A tryptophan, set in a helix between a valine and an isoleucine, marks the site considered here on a HEPN domain-containing protein from Spirosoma. An adjoining loop and a second helix rich in polar side chains complete the surface. The binder is an antibody Fv, numbered sequentially along each chain. All complexes described here are models, and the binding outcomes are predicted from them, not measured.

Target sequence: MSRTKDDLISYRVERAYGTLQTAKKLAESGDWNGVANRLYYACFYAVLALLAKNDMDTYTHKGVKSMLNQHFIKSGLVDVVWGKIYQKLFDNRNEADYEDFIDFDEEKIGAFVEDAENFIKLITSLAKQ

Starting design: VH: QVQLTESGPGLVAPSQSLSITCTVSGFSIADHLFHWVRQPPGKGLEWLVVIYPGDSKLYNSALKSRLSISKDNSKSQVFLKMNSLQTDDTAMYYCARNTPITYWGQGTTLTVSS VL: DIELTQSPATLSVTPGDSVSLSCRASQSVSKFLHWYQQKSHESPRLLIKYARYSESGIPSRFSGSGSGTDFTLSINSVETEDFGMYFCQQNIEIPLTFGGGTKLEIK

Co-folded model of the target and the binder:
């Protein structure tokens, strides 16, 4: 039994959900900048699983976003709503990591927890097909 | 602006074959997926088939033996062929784009009657 | 095949009323449930996707909720242009299936 491609997909799916659980725990403790970081990476790992399923390789943040848009959203396989959510998570993570004096709060970030979970469910379902 | 326009024979006799064309304007069809969906008069919607950009296809298994889908990128057209028509194939036939479907054609009516 | 059961079959209301339309799936569809409107002699129009996300250009009086097997489309303060048929649709598995519809009509 080949362990390379299917094992990689499963590993990335597990990382996506594990990272989402970390984001939920950070939300319970009120670390909203940490939540923004972890939500992005959870979705990033989900897209990496989808790319692995499709024999696509890139590891840059912009490359992953570009492949999601070019190969899945453009075709209509993945709805534009998910591209918009991924872009917002991408932008929030950049602000949380690199912008001085940015403090996120529940009002700004809280709704993205559900959006990220829904994104991961969709993307991992396509990666497992 | 995206437009999908179906055209077909209108009236066909039982046991004959159907060919319906979806003509697309406003964009190249090569990079998009397309569905066919039908609606019998006064009834609900029935999904028939999808064709993906790479030409893979998924069919409603109840109808798979009678259906085929193809496209011609140079003509911006998607085609549905259905064999062995029966009166219960009478319906409005729609071509559609995206998942979930966000663009619907206006439909073309097929009546199967002797 | 996943069966989607819509209720009620018909809903008679006065403009300004708020209403809820139900869709129940025969097995879990997770969030992969969408709502369409179809007016007489028109093609379907996507309203709500993935249970709760509004399609572009849809009035804010339309909203959706639910997950798994039970889903609701809500219309806050029905307007005269809202009368017609409403269908739910799932895309978790092939074949894609639609509910039988709810007719929203003037009382």
């Amino acid at each position: 039994m080949s362990r390379t491609k299917d094992d990689l997909i499963s590993y990335r799916v597990e990382r996506a959900y594990g990272t989402l659980q970390t984001a939920k725990k950070l939300a319970e403790s009120g670390d909203w900048n940490g939540v923004a970081n972890r939500l992005y990476y959870a979705c990033f790992y989900a897209v990496l699983a989808l790319l692995a399923k499709n024999d696509m390789d890139t590891y840059t943040h912009k490359g992953v976003k570009s492949m999601l848009n070019q190969h899945f959203i453009k075709s209509g396989l993945v709805d534009v709503v998910w591209g918009k959510i991924y872009q917002k998570l991408f932008d929030n993570r950049n602000e949380a990591d690199y912008e001085d004096f940015i403090d996120f709060d529940e009002e700004k970030i809280g709704a993205f927890v559900e959006d990220a979970e829904n994104f991961i469910k969709l993307i991992t379902s396509l990666a497992k097909q | 602006q995206v437009q999908l326009t179906e055209s077909g024979p209108g009236l066909v006799a039982p046991s004959q074959s159907l060919s319906i064309t979806c003509t697309v304007s406003g964009f190249s069809i090569a990079d998009h997926l397309f569905h066919w969906v039908r609606q019998p008069p006064g009834k609900g919607l029935e999904w028939l088939v999808v064709i993906y950009p790479g030409d893979s296809k998924l069919y409603n298994s109840a109808l798979k033996s009678r259906l085929s889908i193809s496209k011609d990128n140079s003509k911006s057209q998607v085609f549905l062929k259905m064999n062995s028509l029966q009166t219960d194939d009478t319906a409005m036939y729609y071509c559609a784009r995206n998942t979930p479907i966000t663009y619907w054609g206006q439909g073309t009516t097929l009546t199967v009657s002797s | 095949d996943i069966e989607l059961t819509q209720s009620p079959a018909t809903l008679s209301v006065t403009p300004g009323d708020s209403v809820s339309l139900s869709c129940r799936a025969s097995q879990s569809v997770s969030k992969f449930l969408h709502w369409y409107q179809q007016k007489s002699h028109e093609s379907p129009r996507l309203l709500i996707k993935y249970a709760r996300y509004s399609e572009s250009g849809i009035p804010s009086r339309f909203s959706g909720s639910g997950s798994g097997t039970d889903f609701t489309l809500s219309i806050n303060s029905v307007e005269t242009e809202d009368f017609g048929m409403y269908f739910c649709q799932q895309n978790i598995e092939i074949p894609l299936t639609f509910g039988g519809g709810t007719k929203l009509e003037i009382k």

Binder residues are labelled heavy or light, and all others belong to the target. At the start, the heavy chain meets the loop from Lys74 to Asp79, while the light chain covers Val81, Trp82 and Ile85 and reaches Glu114, Asp115 and Asn118. Each candidate is made from, and compared with, the working design, the best found up to that point.

The replacement light K49R is predicted to impair binding severely. Light Lys49, a framework residue, lies against Val81 and forms a salt bridge with Asp79, whereas the arginine variant cannot be placed reliably. Since the charge is unchanged, the bulkier guanidinium group may be a poor fit. The lysine stays.

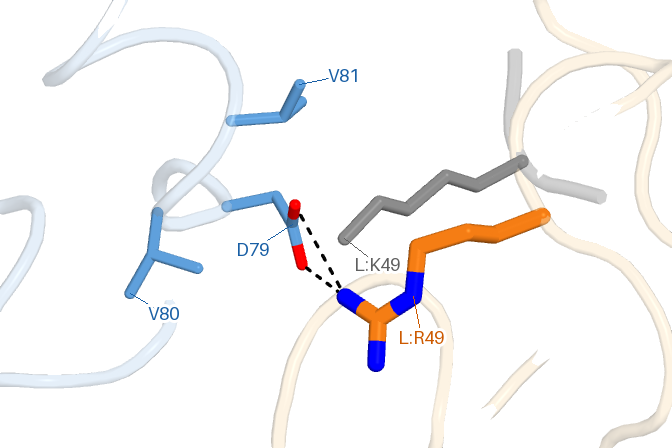
Light K49R beside Asp79, Val80 and Val81, with the old side chain gray, the new one orange and target residues blue. These views use one predicted model apiece and draw its polar contacts as dashes; the text counts only contacts that most of the models share.

Heavy Y52E ranks better and enters the working design. Tyrosine and glutamate alike only graze Leu77, so the contacts do not explain the gain.

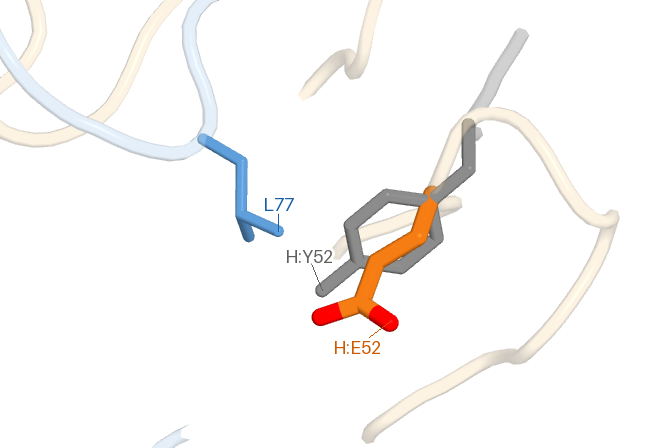
Heavy Y52E beside Leu77.

With light Y50M and Y53G together, the candidate is far less likely to bind, by the model. Light Tyr50 rests on Trp82, and light Tyr53 covers Val81, Trp82 and Ile85 while hydrogen bonding to Asp115. Without them, no dependable pose emerges. Losing both rings probably leaves this hydrophobic patch poorly covered, and both tyrosines are kept.

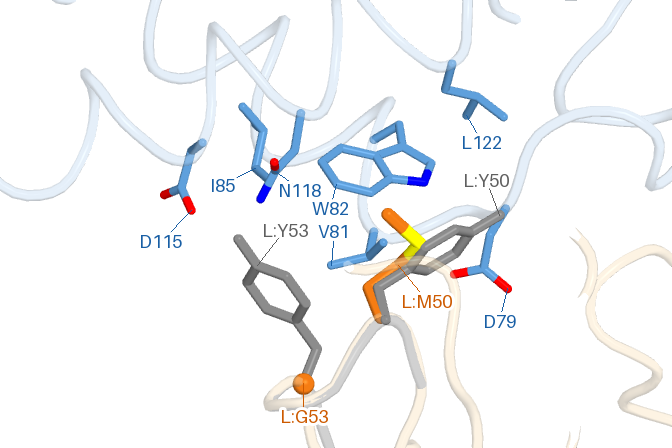
Light Y50M and Y53G, laid onto the earlier pose near Val81, Trp82, Ile85 and Asp115.

Light Y53W is expected to enhance affinity and is carried forward. The indole keeps the contacts with Val81, Trp82 and Ile85, and lies against Asp115 in place of the tyrosine's hydrogen bond. Elsewhere, light Ser30 gains a hydrogen bond to Lys121, and light Tyr50 gains one to Trp82 along with a contact to Asp79. The broader ring appears to suit the patch and may help seat its neighbours.

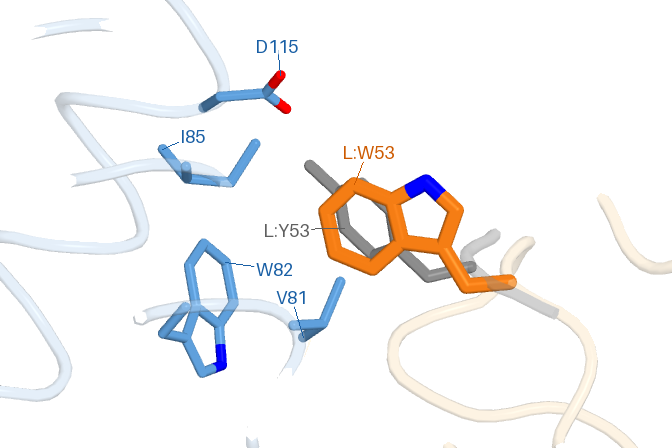
Light Y53W with Val81, Trp82, Ile85 and Asp115.

A candidate combining heavy L33Y, heavy T99V and light K49R underperforms badly in silico and is dropped. In the working design, heavy Leu33 and heavy Thr99 make backbone-to-backbone hydrogen bonds with Ser75 and Gly76, respectively, and the leucine sits against Gly76 and Leu77. The variant has no trustworthy placement. The arginine, already harmful alone, could account for this, so the heavy replacements cannot be judged separately.

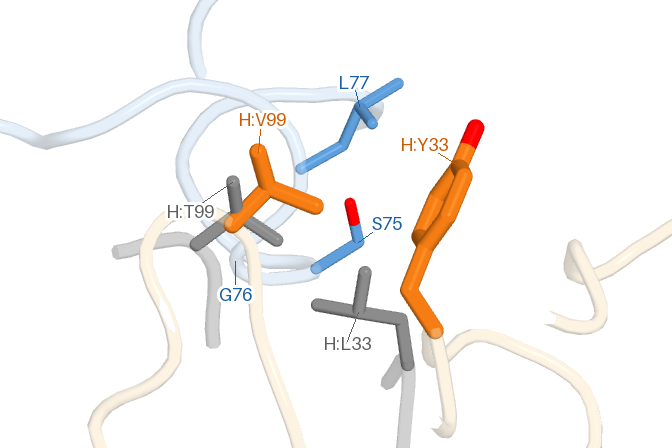
Heavy L33Y and T99V with Ser75, Gly76 and Leu77.

Pairing heavy D31G with heavy L58D ranks far worse, and neither is kept. The original residues only brush Ser75 and Gln129, respectively, so lost contacts hardly explain why the model finds no convincing pose. Added loop flexibility from glycine and the new negative charge are possible causes.

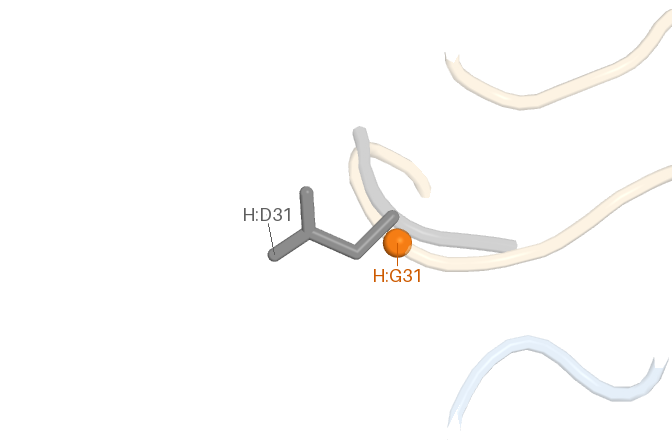
Heavy D31G laid onto the earlier pose, with no target residue close enough to draw.

Heavy S56I with heavy T99S is predicted to improve binding, and both join the working design. Heavy position 56 has no lasting target contact before or after, and heavy Ser99 retains the backbone bond to Gly76. The visible gain is indirect, a hydrogen bond from heavy Glu52 to Gln129, and cannot be assigned to either replacement.

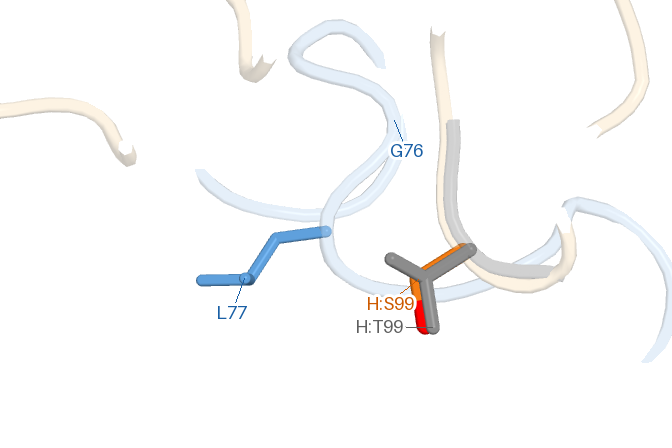
Heavy T99S beside Gly76 and Leu77.

The reversion light W53Y is expected to reduce affinity. Tyrosine still covers Val81, Trp82 and Ile85 and recovers its hydrogen bond to Asp115, while heavy Pro53 gains contact with Leu77. However, light Tyr50 loses its bond to Trp82. The larger ring again seems worth more than the hydroxyl, and tryptophan stays.

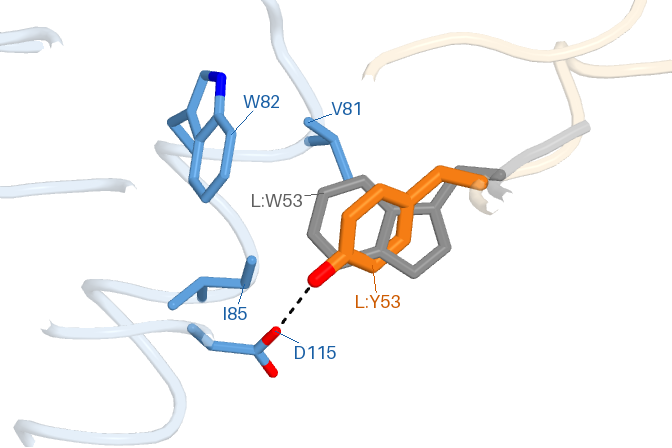
Light W53Y with Val81, Trp82, Ile85 and Asp115.

By the model, heavy R97D with light F32H makes binding much less likely. Light Phe32 lies against Lys121 and Leu122, but the histidine touches and hydrogen bonds to Glu14 in a different pose. Heavy position 97 has no stable target contact in either form, though reversing its charge might disturb the antibody's own loop. Either replacement could drive the shift, and both are discarded.

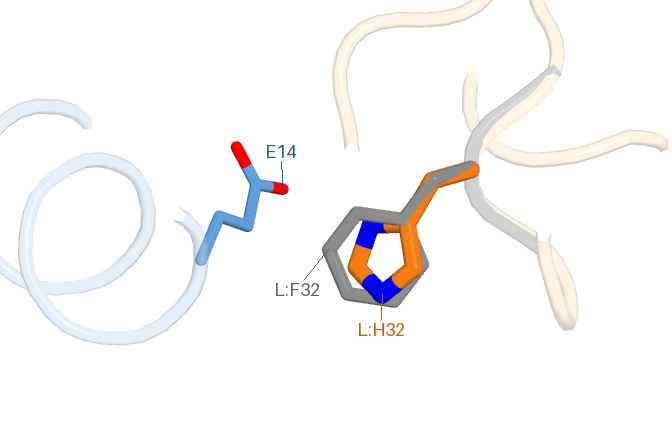
Light F32H near Glu14, with the old binder laid onto the new pose.

The combination of heavy H32Y, R97K and S99D underperforms in silico and is set aside. Heavy Tyr32 contacts Lys74 and Ser75 but lacks the histidine's hydrogen bond to the Lys74 backbone. Heavy Lys97, like the arginine, makes no regular contact, and heavy Asp99 preserves the backbone bond to Gly76. The cost may come from the missing bond or from a carboxylate near a loop that already carries Asp79.

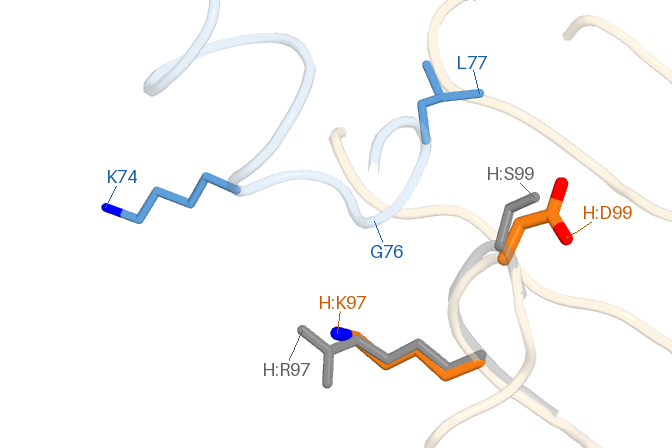
Heavy S99D and R97K with Lys74, Gly76 and Leu77.

Heavy E52K with heavy T102N ranks about the same, leaving the working design unchanged. Like the glutamate, heavy Lys52 rests on Leu77 and hydrogen bonds to Gln129, which suggests that reach and polarity matter more here than the sign of the charge. Heavy Asn102 gives up a marginal contact with Asp79, while heavy Pro53 picks up one with Leu77.

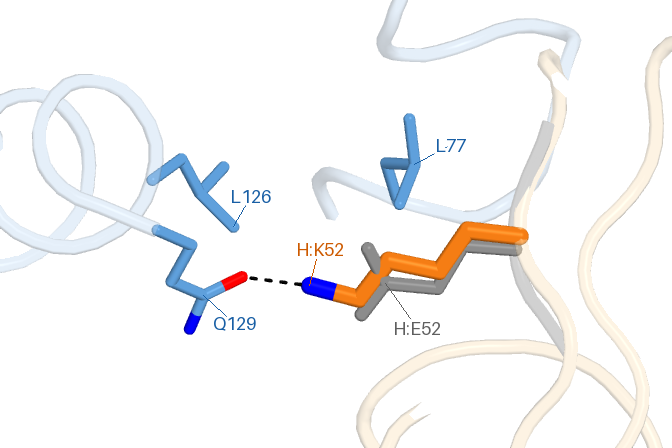
Heavy E52K with Leu77, Leu126 and Gln129.

Heavy P53Y is predicted to impair binding. The proline scarcely reaches Ser75, whereas tyrosine extends to Met56 and His71 and hydrogen bonds to the latter. Yet heavy Leu33, although it gains contact with Gly76, loses its backbone bond to Ser75. The new outlying contacts seem not to repay the disturbed backbone pairing, and proline is retained.

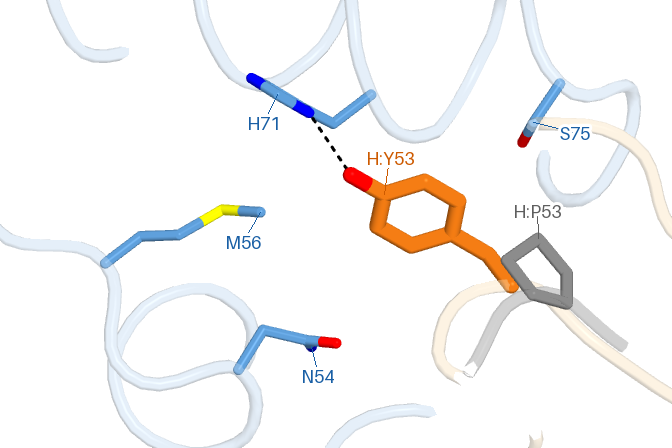
Heavy P53Y with Asn54, Met56, His71 and Ser75.

Together, heavy H32Y, light K31S and light W53Y leave predicted binding essentially unchanged and are not adopted. Heavy Tyr32 keeps the Ser75 contact without the bond to Lys74, and light Ser31 only skims Asn118, where the lysine rested. Light Tyr53 bonds to Asp115 but no longer lies against Trp82. The bonds from heavy Glu52 to Gln129 and light Tyr50 to Trp82 also disappear. Since light W53Y alone ranks worse, the other replacements may compensate, though the contacts do not show how.

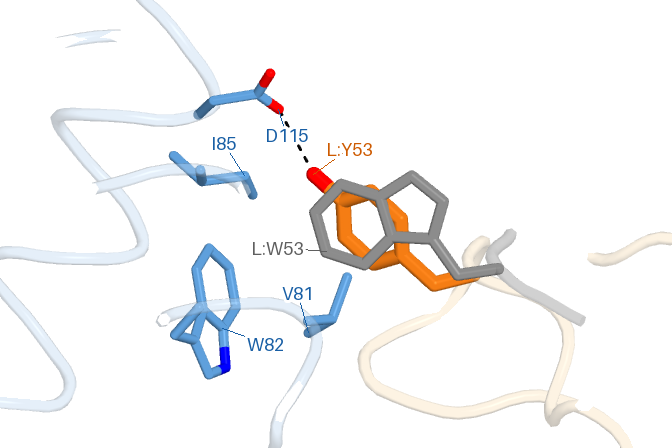
Light W53Y beside Val81, Trp82, Ile85 and Asp115.

A candidate bearing heavy L33T, light Y50N and light R52P is expected to reduce affinity sharply and is rejected. Heavy Thr33 keeps the backbone pairing with Ser75 and adds another hydrogen bond to that backbone. Light Asn50 still touches Trp82 but loses the bond to it and the contact with Val81, and light Pro52 abolishes the salt bridge to Asp115. Light Trp53 also parts from Asp115, and heavy Glu52 loses its bond to Gln129. New contacts from light Phe32 to Trp82 and light Ile92 to Leu122 apparently cannot offset these losses.

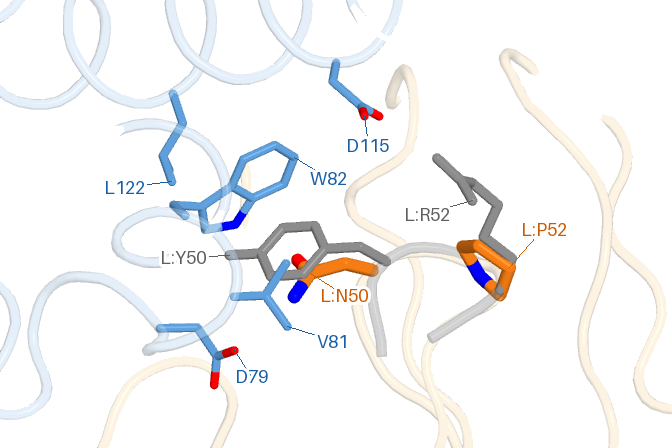
Light Y50N and R52P with Asp79, Val81, Trp82, Asp115 and Leu122.

With heavy A30S, heavy L33V and light K31S, the candidate outperforms the working design in silico and succeeds it. Heavy position 30 remains without a stable target contact. Heavy Val33 keeps the Ser75 backbone bond and touches Gly76 as well as Leu77. Light Ser31 exchanges the lysine's packing against Asn118 for hydrogen bonds to Glu114 and Asn118, while light Tyr50 loses its bond to Trp82. A closer fit to the loop and the new polar bonds may both contribute, although the same serine makes no such bonds in the earlier combination.

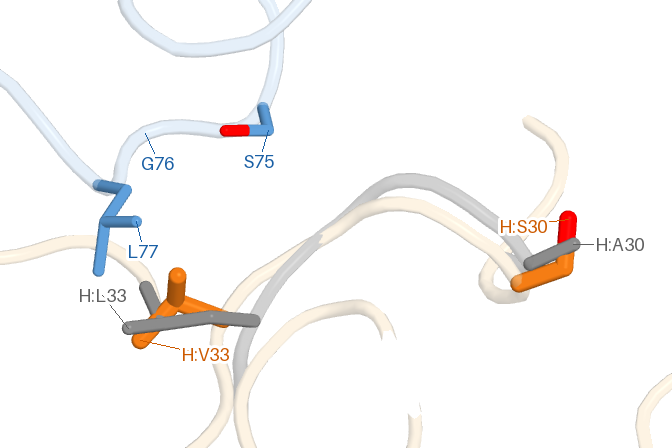
Heavy L33V and A30S with Ser75, Gly76 and Leu77.

This candidate is the best overall, ranking far better than the start, with a confidently modelled interface. It carries heavy A30S, L33V, Y52E, S56I and T99S, and light K31S and Y53W.

Final design: VH: QVQLTESGPGLVAPSQSLSITCTVSGFSISDHVFHWVRQPPGKGLEWLVVIEPGDIKLYNSALKSRLSISKDNSKSQVFLKMNSLQTDDTAMYYCARNSPITYWGQGTTLTVSS VL: DIELTQSPATLSVTPGDSVSLSCRASQSVSSFLHWYQQKSHESPRLLIKYARWSESGIPSRFSGSGSGTDFTLSINSVETEDFGMYFCQQNIEIPLTFGGGTKLEIK

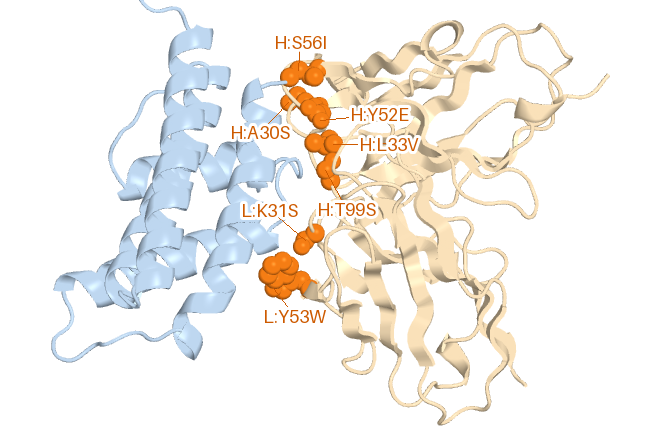
The whole final complex, with the target pale blue, the binder pale orange and side chains that differ from the start as orange spheres.

Against this target, the predictions favor aromatic cover over Val81, Trp82 and Ile85, with tryptophan at light 53 and tyrosine at light 50, and with light Phe32 against Lys121 and Leu122. Polar partners surround these rings: light Lys49 for Asp79, light Arg52 for Asp115, and serines at light 30 and 31 for Lys121, Glu114 and Asn118.

Along the target loop, the models favor backbone pairing with Ser75 and Gly76, supplied in the best design by a compact aliphatic residue at heavy 33 and serine at heavy 99. Heavy His32 bonds to the Lys74 backbone, and heavy 52 appears to accept a long polar side chain of either charge. The predictions argue against arginine at light 49, removing the rings over Trp82, and tyrosine at heavy 53, which adds contacts at the expense of backbone pairing. Proline at light 52, histidine at light 32, glycine at heavy 31 and aspartate at heavy 58, 97 or 99 also warrant caution, though each is seen only alongside other replacements.